Reshaping a Small Protein Binder Against a Bacterial Pyrophosphokinase

The target is 2-amino-4-hydroxy-6-hydroxymethyldihydropteridine pyrophosphokinase from Bacteroidota, and the binder is a minibinder of 67 residues.

Target sequence: MIGMYHKVLISLGSNMGNRKENINQAIQSIQLRLGGILAQSPLYQSPSWGYEDNSYFNNILCLSSSMQPLELMEILLQIELIQGRKRKQTEGYLARTIDIDIVLIEGLVIDHPKLKVPHPRMHLRRFVLKPAVDIAPDWIHELKFQSLSELLIQCKDDSKIKQVG

Starting binder sequence: QYKILNYKENYLLALEEIAAFFRKKGMTEEYEAAKALQKFVERSSPSQKDEVKARMMKVHAKYLAAQ

Folding the sequences together gives this model.
Amino acid sequence: MIGMYHKVLISLGSNMGNRKENINQAIQSIQLRLGGILAQSPLYQSPSWGYEDNSYFNNILCLSSSMQPLELMEILLQIELIQGRKRKQTEGYLARTIDIDIVLIEGLVIDHPKLKVPHPRMHLRRFVLKPAVDIAPDWIHELKFQSLSELLIQCKDDSKIKQVG
Amino acid sequence: QYKILNYKENYLLALEEIAAFFRKKGMTEEYEAAKALQKFVERSSPSQKDEVKARMMKVHAKYLAAQ
């Protein structure tokens, strides 16, 4: 349907190289290809078990989009793959520098082989819930029928994440 | 088959399961609330979306507590 807009929550993550810059580059690509960024959460770092640069930096974006969910997913996948290809060429590694996932689309449940909304593991991940609550605390999870604030409170992932940006 | 459900379609499916559970458990007041909410969701306009969500959260909270 033409003109129907949905709010979309997008998860960004990077555990390789300059993690903050990787996330900033992805945000710039999203703005260029899609526009409609309504909010950006703070940036968080997950703890590492003594392994050096393998901890994740994560944040959440809220977008407004009229694009069909599968088209949106494919554009985000393209951004993810192109950015990973550029890092591989620069450093000579077969590595993915950025993870981009659709977490929620307002008022929708999607069960497609390539796209599940709400993201099936978002409620298990403090590094998703905390930044999501920072920008959308009252948003309702369409399968749990609870606000994101309620999900964060009951989240069993007790990882000690730290705001880093 | 692929599914994309809007919130009304999703809520009606969830309420059918929830109402059946309450009926099986003999939770008559909760059953009646779930059935009333089904009718409300069916007839609701977009301007009533927040009320639909709030009532759904209450019915679902009782369902979770009874699991």

Every structure, contact and outcome described here was computed by a model; none was measured in an experiment.

Trial 1 made the substitution M57H in the starting design, which served as the first template. With M57H in place, binding to the target was predicted to be about the same as for the template. Position 57 lies on the binder's third helix, where M57 rested against the target's I140. H57 gave up that nonpolar contact and instead formed a hydrogen bond with the target's E150. One polar contact may simply have paid for the loss of a greasy one. The template stayed as it was.

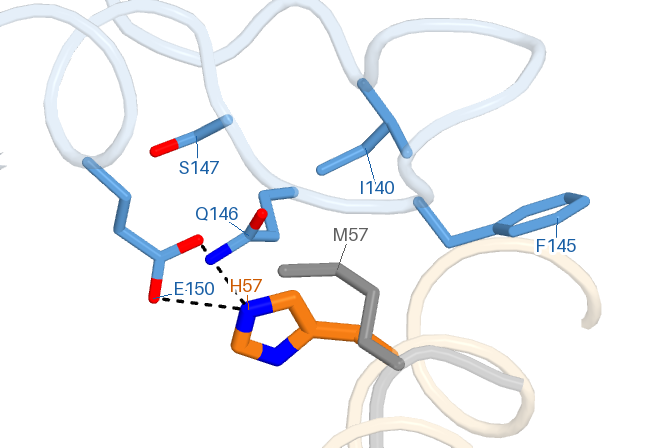
M57H, with the old side chain in gray, the new one in orange and the target's I140, F145, Q146, S147 and E150 in blue. These views use one predicted model apiece and draw its polar contacts as dashes; the text goes by what most predictions agree on, which may be fewer bonds.

Trial 2 joined two substitutions, K3L/K49R. The affinity conferred by K3L/K49R was predicted to exceed that of the template. Residue 3 belongs to the binder's first strand, whose backbone hydrogen bonds to the backbone of the target's D111, and L3 kept that bond. On the third helix, K49 had only grazed the target's E106, and R49 made no lasting contact. Elsewhere, the binder's L5 now lay against V109 and its K53 against I140. A nonpolar residue may suit the strand better than lysine, but the two changes were not separated. This double variant became the template.

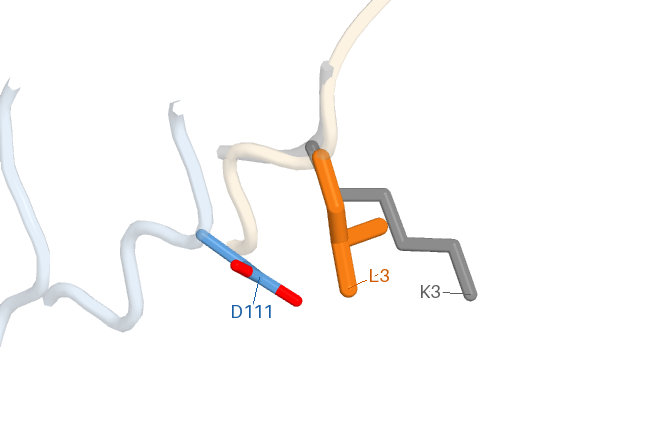
K3L on the binder's first strand, beside the target's D111.

Trial 3 tested M56L/H60L. The binder bearing M56L/H60L was predicted to engage the target far less tightly than the template does. Both residues sit on the third helix and press against the target's F145, and in the starting design the H60 side chain also hydrogen bonded to the backbone of K144. The model could not place the variant reliably, so its new contacts are unknown. Leucine is nonpolar and cannot replace histidine's hydrogen bond, which may be part of the cause. The template was kept.

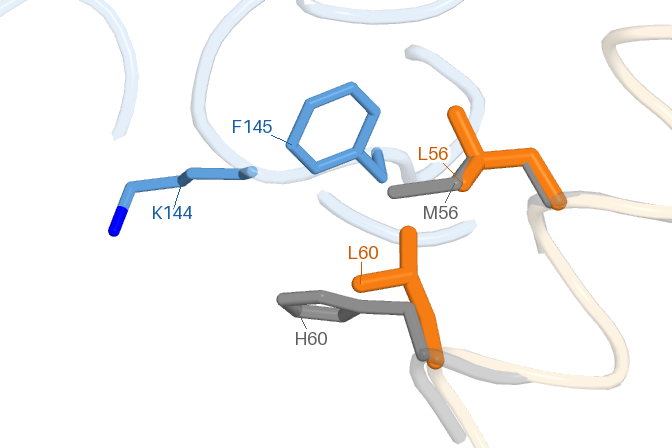
M56L and H60L, laid onto the earlier design's pose, with the target's K144 and F145.

Trial 4 tested L5M/N6S. With L5M/N6S in place, binding to the target was predicted to be weaker than for the template. L5, on the first strand, shares a backbone hydrogen bond with the target's V109 and covers its side chain; M5 did both as well. Next to it, in the loop, S6 brushed G107 and L108 just as N6 had. The listed contacts therefore do not explain the loss. Methionine's greater flexibility is one possible reason. The template did not change.

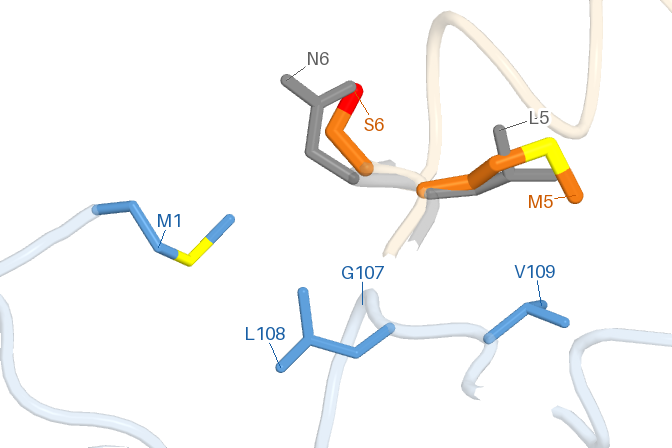
L5M and N6S, with the target's M1, G107, L108 and V109.

Trial 5 tested L3R/Y11F. The affinity conferred by L3R/Y11F was predicted to trail that of the template by a wide margin. L3 contributed its backbone bond to D111, while Y11, on the binder's first helix, lay against the target's F145. The variant had no dependable modelled pose, so neither new side chain can be followed. Phenylalanine keeps the aromatic ring of tyrosine and loses only its hydroxyl, whereas arginine brings a charge to a nonpolar position; even so, the trial cannot assign the blame. The template was retained.

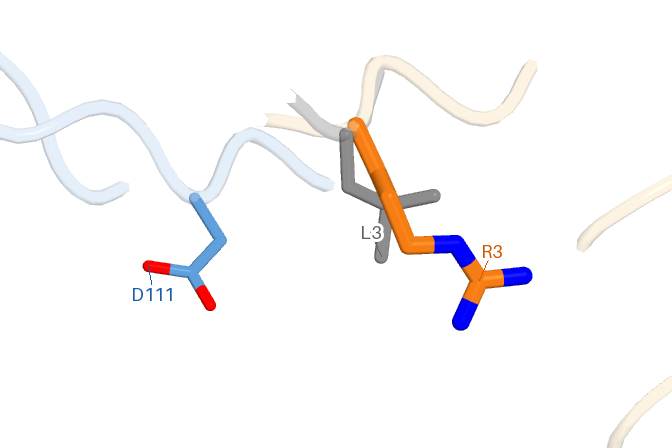
L3R on the binder's first strand, with the target's D111.

Trial 6 tested L3K/Y7K. The binder bearing L3K/Y7K was predicted to engage the target far less tightly than the template does. Y7, at the start of the first helix, hydrogen bonds through its backbone to the target's G107 and lays its ring against the same glycine. Lysine has no ring to offer there, which may have mattered. Again the pose was too uncertain to read, and the two substitutions cannot be told apart. The template carried on.

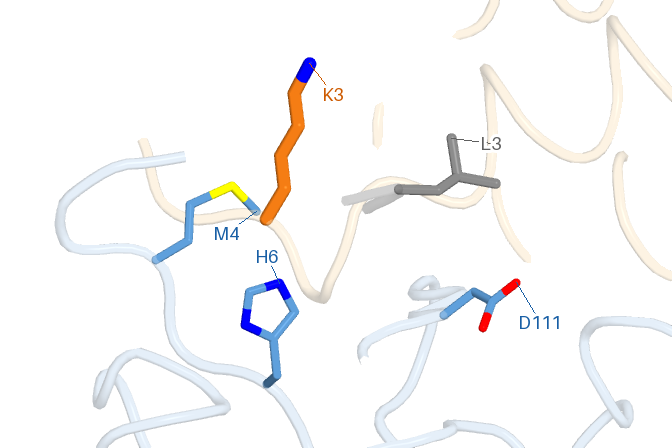
L3K, laid onto the earlier design's pose, with the target's M4, H6 and D111.

Trial 7 tested L3K/K53H. With L3K/K53H in place, binding to the target was predicted to be weaker than for the template. K3 preserved the backbone bond to D111, and H53, on the third helix, still rested against I140. What disappeared was the contact between the binder's L5 and the target's V109. Returning a charged side chain to position 3 may have disturbed the strand, though K53H could equally be responsible. The template stood.

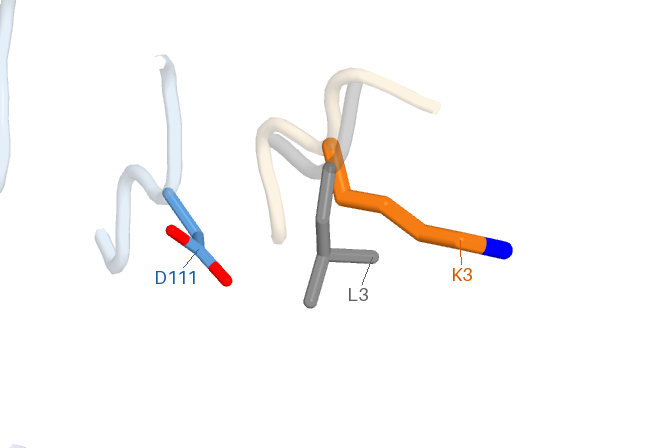
L3K on the binder's first strand, with the target's D111.

Trial 8 made H60F alone. The affinity conferred by H60F was predicted to trail that of the template by a wide margin. H60 had been lying against the target's F145. Phenylalanine is also aromatic and might have been expected to sit well beside another ring, but the model gave no trustworthy placement for it. A likely factor is that phenylalanine lacks histidine's polar ring atoms. The template was unchanged.

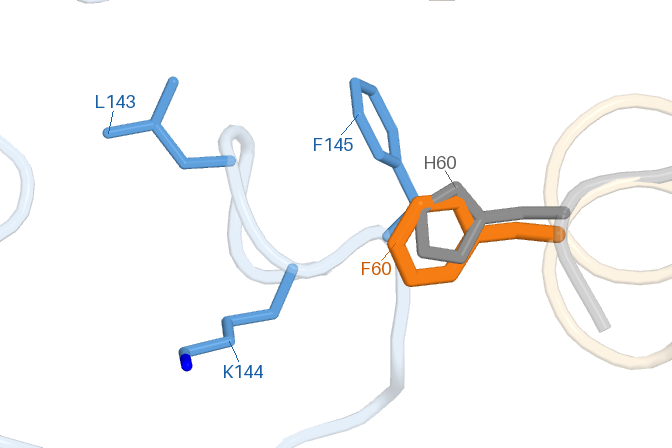
H60F on the binder's third helix, with the target's L143, K144 and F145.

Trial 9 made M57R alone. The binder bearing M57R was predicted to engage the target more tightly than the template does. R57 stayed against I140, as M57 had, and added a salt bridge to E150. Its long side chain apparently allowed it to do both, where H57 in the first trial had traded one contact for the other. Because this was a single substitution, the predicted gain belongs to it. M57R was carried forward in the new template.

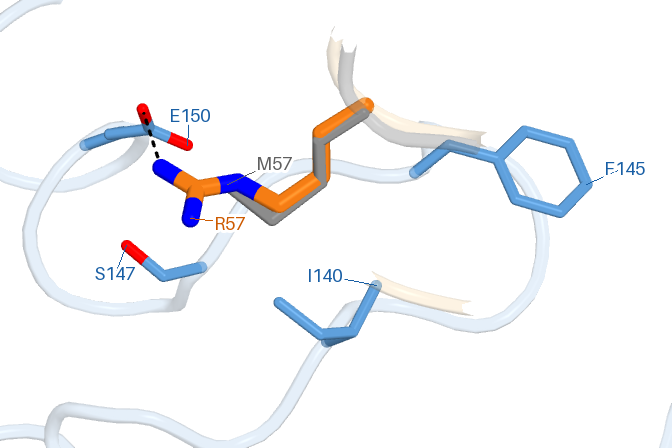
M57R on the binder's third helix, with the target's I140, F145, S147 and E150.

Trial 10 tested Y2P/K53Y. With Y2P/K53Y in place, binding to the target was predicted to be far weaker than for the template. In the loop before the first strand, Y2 had covered the target's H112, and P2 found no stable partner. Y53 still touched I140 but lost the salt bridge that K53 had made with E106, as an uncharged side chain must. Contacts of L5 with V109, R57 with I140 and H60 with the K144 backbone vanished too. Which substitution did the damage was not yet clear. The template remained.

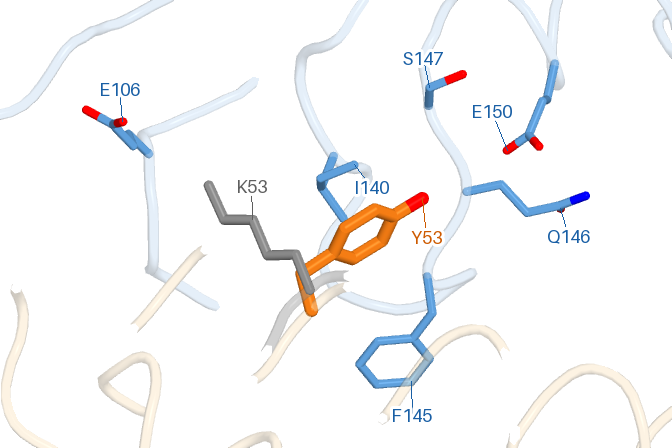
K53Y on the binder's third helix, with the target's E106, I140, F145, Q146, S147 and E150.

Trial 11 tested Y2P/L3F. The affinity conferred by Y2P/L3F was predicted to exceed that of the template. This time P2 lay against both H112 and P113 of the target. F3 kept the backbone bond to D111 and also covered part of that residue with its ring. The larger nonpolar surface at position 3 may have helped, but proline changed alongside it, so the credit is shared. This pair entered the template.

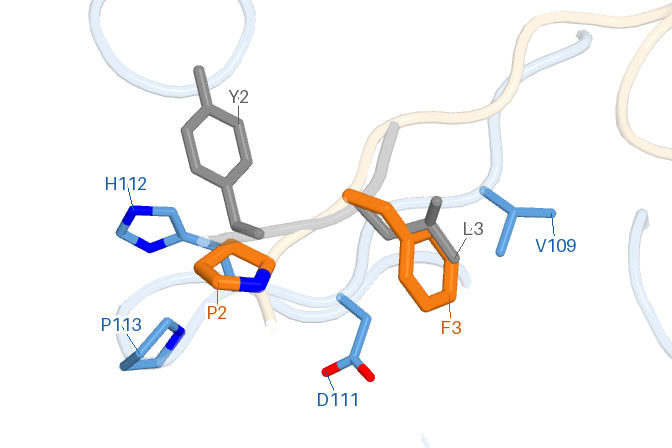
Y2P and L3F, with the target's V109, D111, H112 and P113.

Trial 12 tested Q1N/F3R. The binder bearing Q1N/F3R was predicted to engage the target far less tightly than the template does. N1, at the chain's start, skimmed D111 much as Q1 had. R3 held the backbone bond to D111 but lost the side-chain contact, and no salt bridge to that acidic residue appeared in its place. The lost aromatic surface is the likelier reason, though Q1N was not tested separately. The template was not altered.

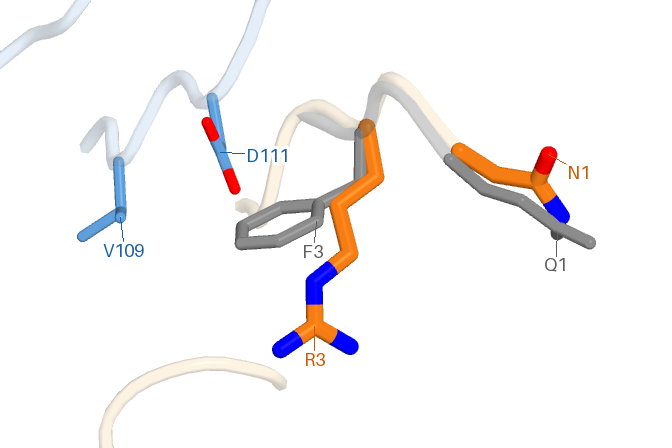
Q1N and F3R, with the target's V109 and D111.

Trial 13 made K53Y alone. With K53Y in place, binding to the target was predicted to be far weaker than for the template. Y53 kept its place against I140, and the binder's R49 even gained a salt bridge with E106, yet L5 no longer touched V109. Since K53Y stood alone, the predicted harm is its own. Tyrosine's bulk and lack of charge may both count, but the contacts do not settle the matter. The template held.

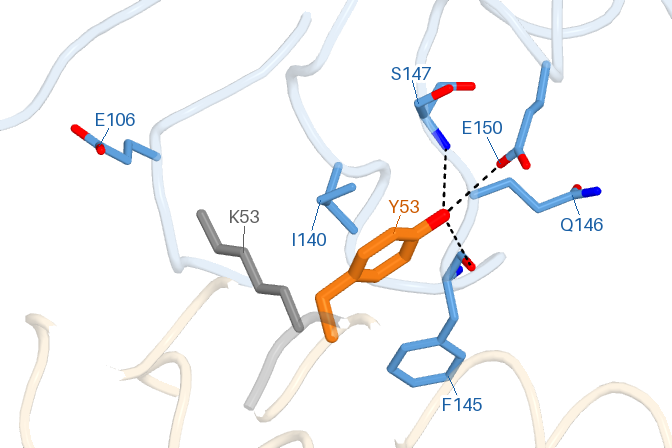
K53Y as a single substitution, with the target's E106, I140, F145, Q146, S147 and E150.

Trial 14 tested K53Y/H60F. The affinity conferred by K53Y/H60F was predicted to trail that of the template by a wide margin. On paper Y53 did well, touching I140 and F145 and hydrogen bonding to E150 and to the backbone of S147. F60 lay against K144 and F145 but could not supply H60's hydrogen bond to the K144 backbone, and L5 again came away from V109. Added contacts evidently did not make up for what was lost. The template was left alone.

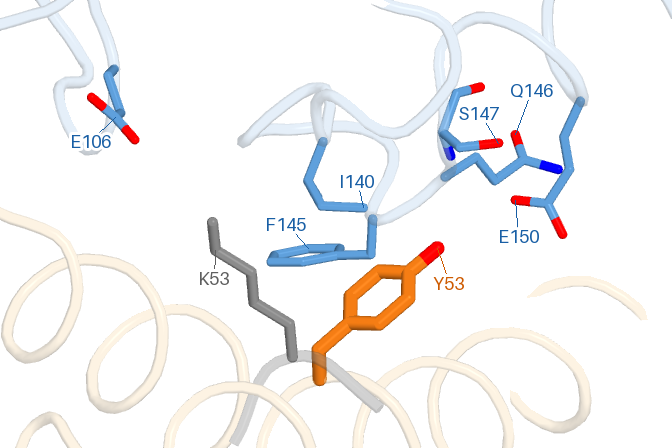
K53Y, from the variant that also carries H60F, with the target's E106, I140, F145, Q146, S147 and E150.

Trial 15 tested R49K/L64K. The binder bearing R49K/L64K was predicted to engage the target less tightly than the template does. Both positions are on the third helix, and neither R49 nor L64 had a lasting contact with the target. K49 had none either, while K64 only skirted Q146 and Q154. These contacts offer no explanation for the decline. The template persisted.

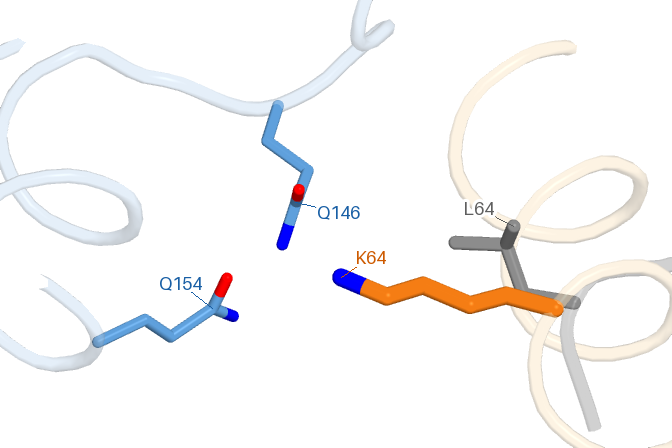
L64K on the binder's third helix, with the target's Q146 and Q154.

Trial 16 made H60F alone, now in the template carrying P2, F3 and R57. With H60F in place, binding to the target was predicted to be far weaker than for the template. Here the pose was clear: F60 covered K144 and F145, but the side-chain hydrogen bond to the K144 backbone was gone. That missing bond is the most economical explanation, since contact with F145 survived. The template was not replaced.

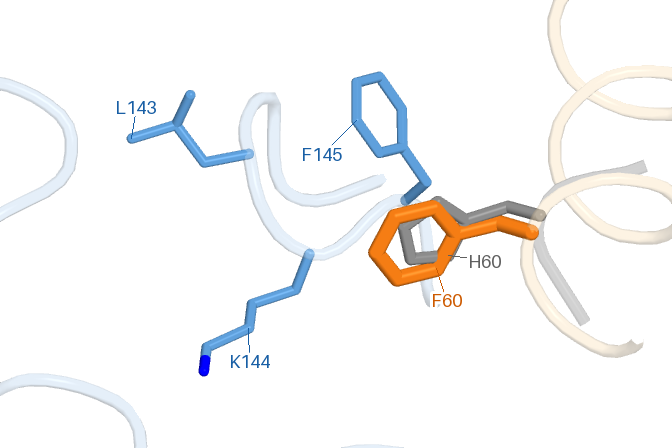
H60F in the later template, with the target's L143, K144 and F145.

The best design overall was therefore the variant from trial 11, which differs from the starting binder by Y2P/K3F/K49R/M57R and is predicted to bind far more strongly than it.

Final binder sequence: QPFILNYKENYLLALEEIAAFFRKKGMTEEYEAAKALQKFVERSSPSQRDEVKARMRKVHAKYLAAQ

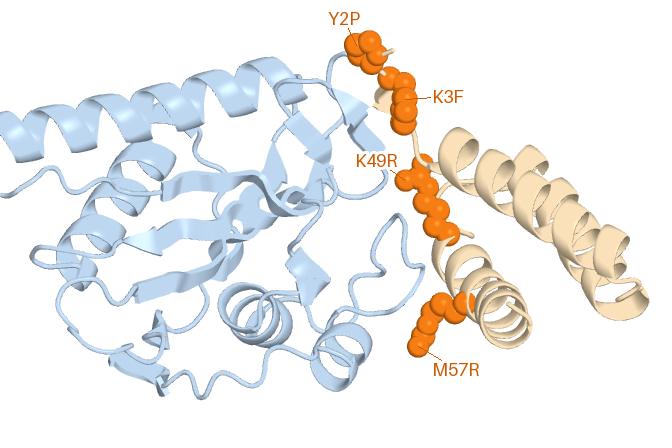
The whole final complex, with the target in pale blue, the binder in pale orange and the side chains that differ from the start as orange spheres.

The predictions favor a binder that meets this target along two surfaces. The first is the target strand V109 to D111, where the binder's own first strand pairs through its backbone at positions 3 and 5. Position 3 should carry a nonpolar side chain: leucine and then phenylalanine appeared in improved designs, while every return to lysine or arginine scored worse, although each of these changes came with another. Position 5 is best left as leucine, with the caution that methionine was tried only beside N6S. Proline at position 2 is acceptable next to F3, where it meets H112 and P113.

The second surface runs from I140 to E150 and faces the binder's helices. Position 57 wants a long, positively charged side chain that can lie along I140 and reach E150; arginine did this on its own, whereas histidine brought no gain in the starting design. Position 60 wants histidine, which both touches F145 and hydrogen bonds to the backbone of K144. Phenylalanine failed there twice as a single change, so aromatic contact alone is not enough. Position 53 should remain lysine, since tyrosine alone was strongly unfavorable even while it kept touching I140.

Y7, Y11 and M56 also line the interface, against G107 in the first case and F145 in the others. They were changed only in company, so keeping them is prudent rather than proven. The same doubt covers arginine at position 49. Above all, the predictions warn against putting charge at position 3, and against judging a substitution by the number of contacts it gains without asking which ones it gives up.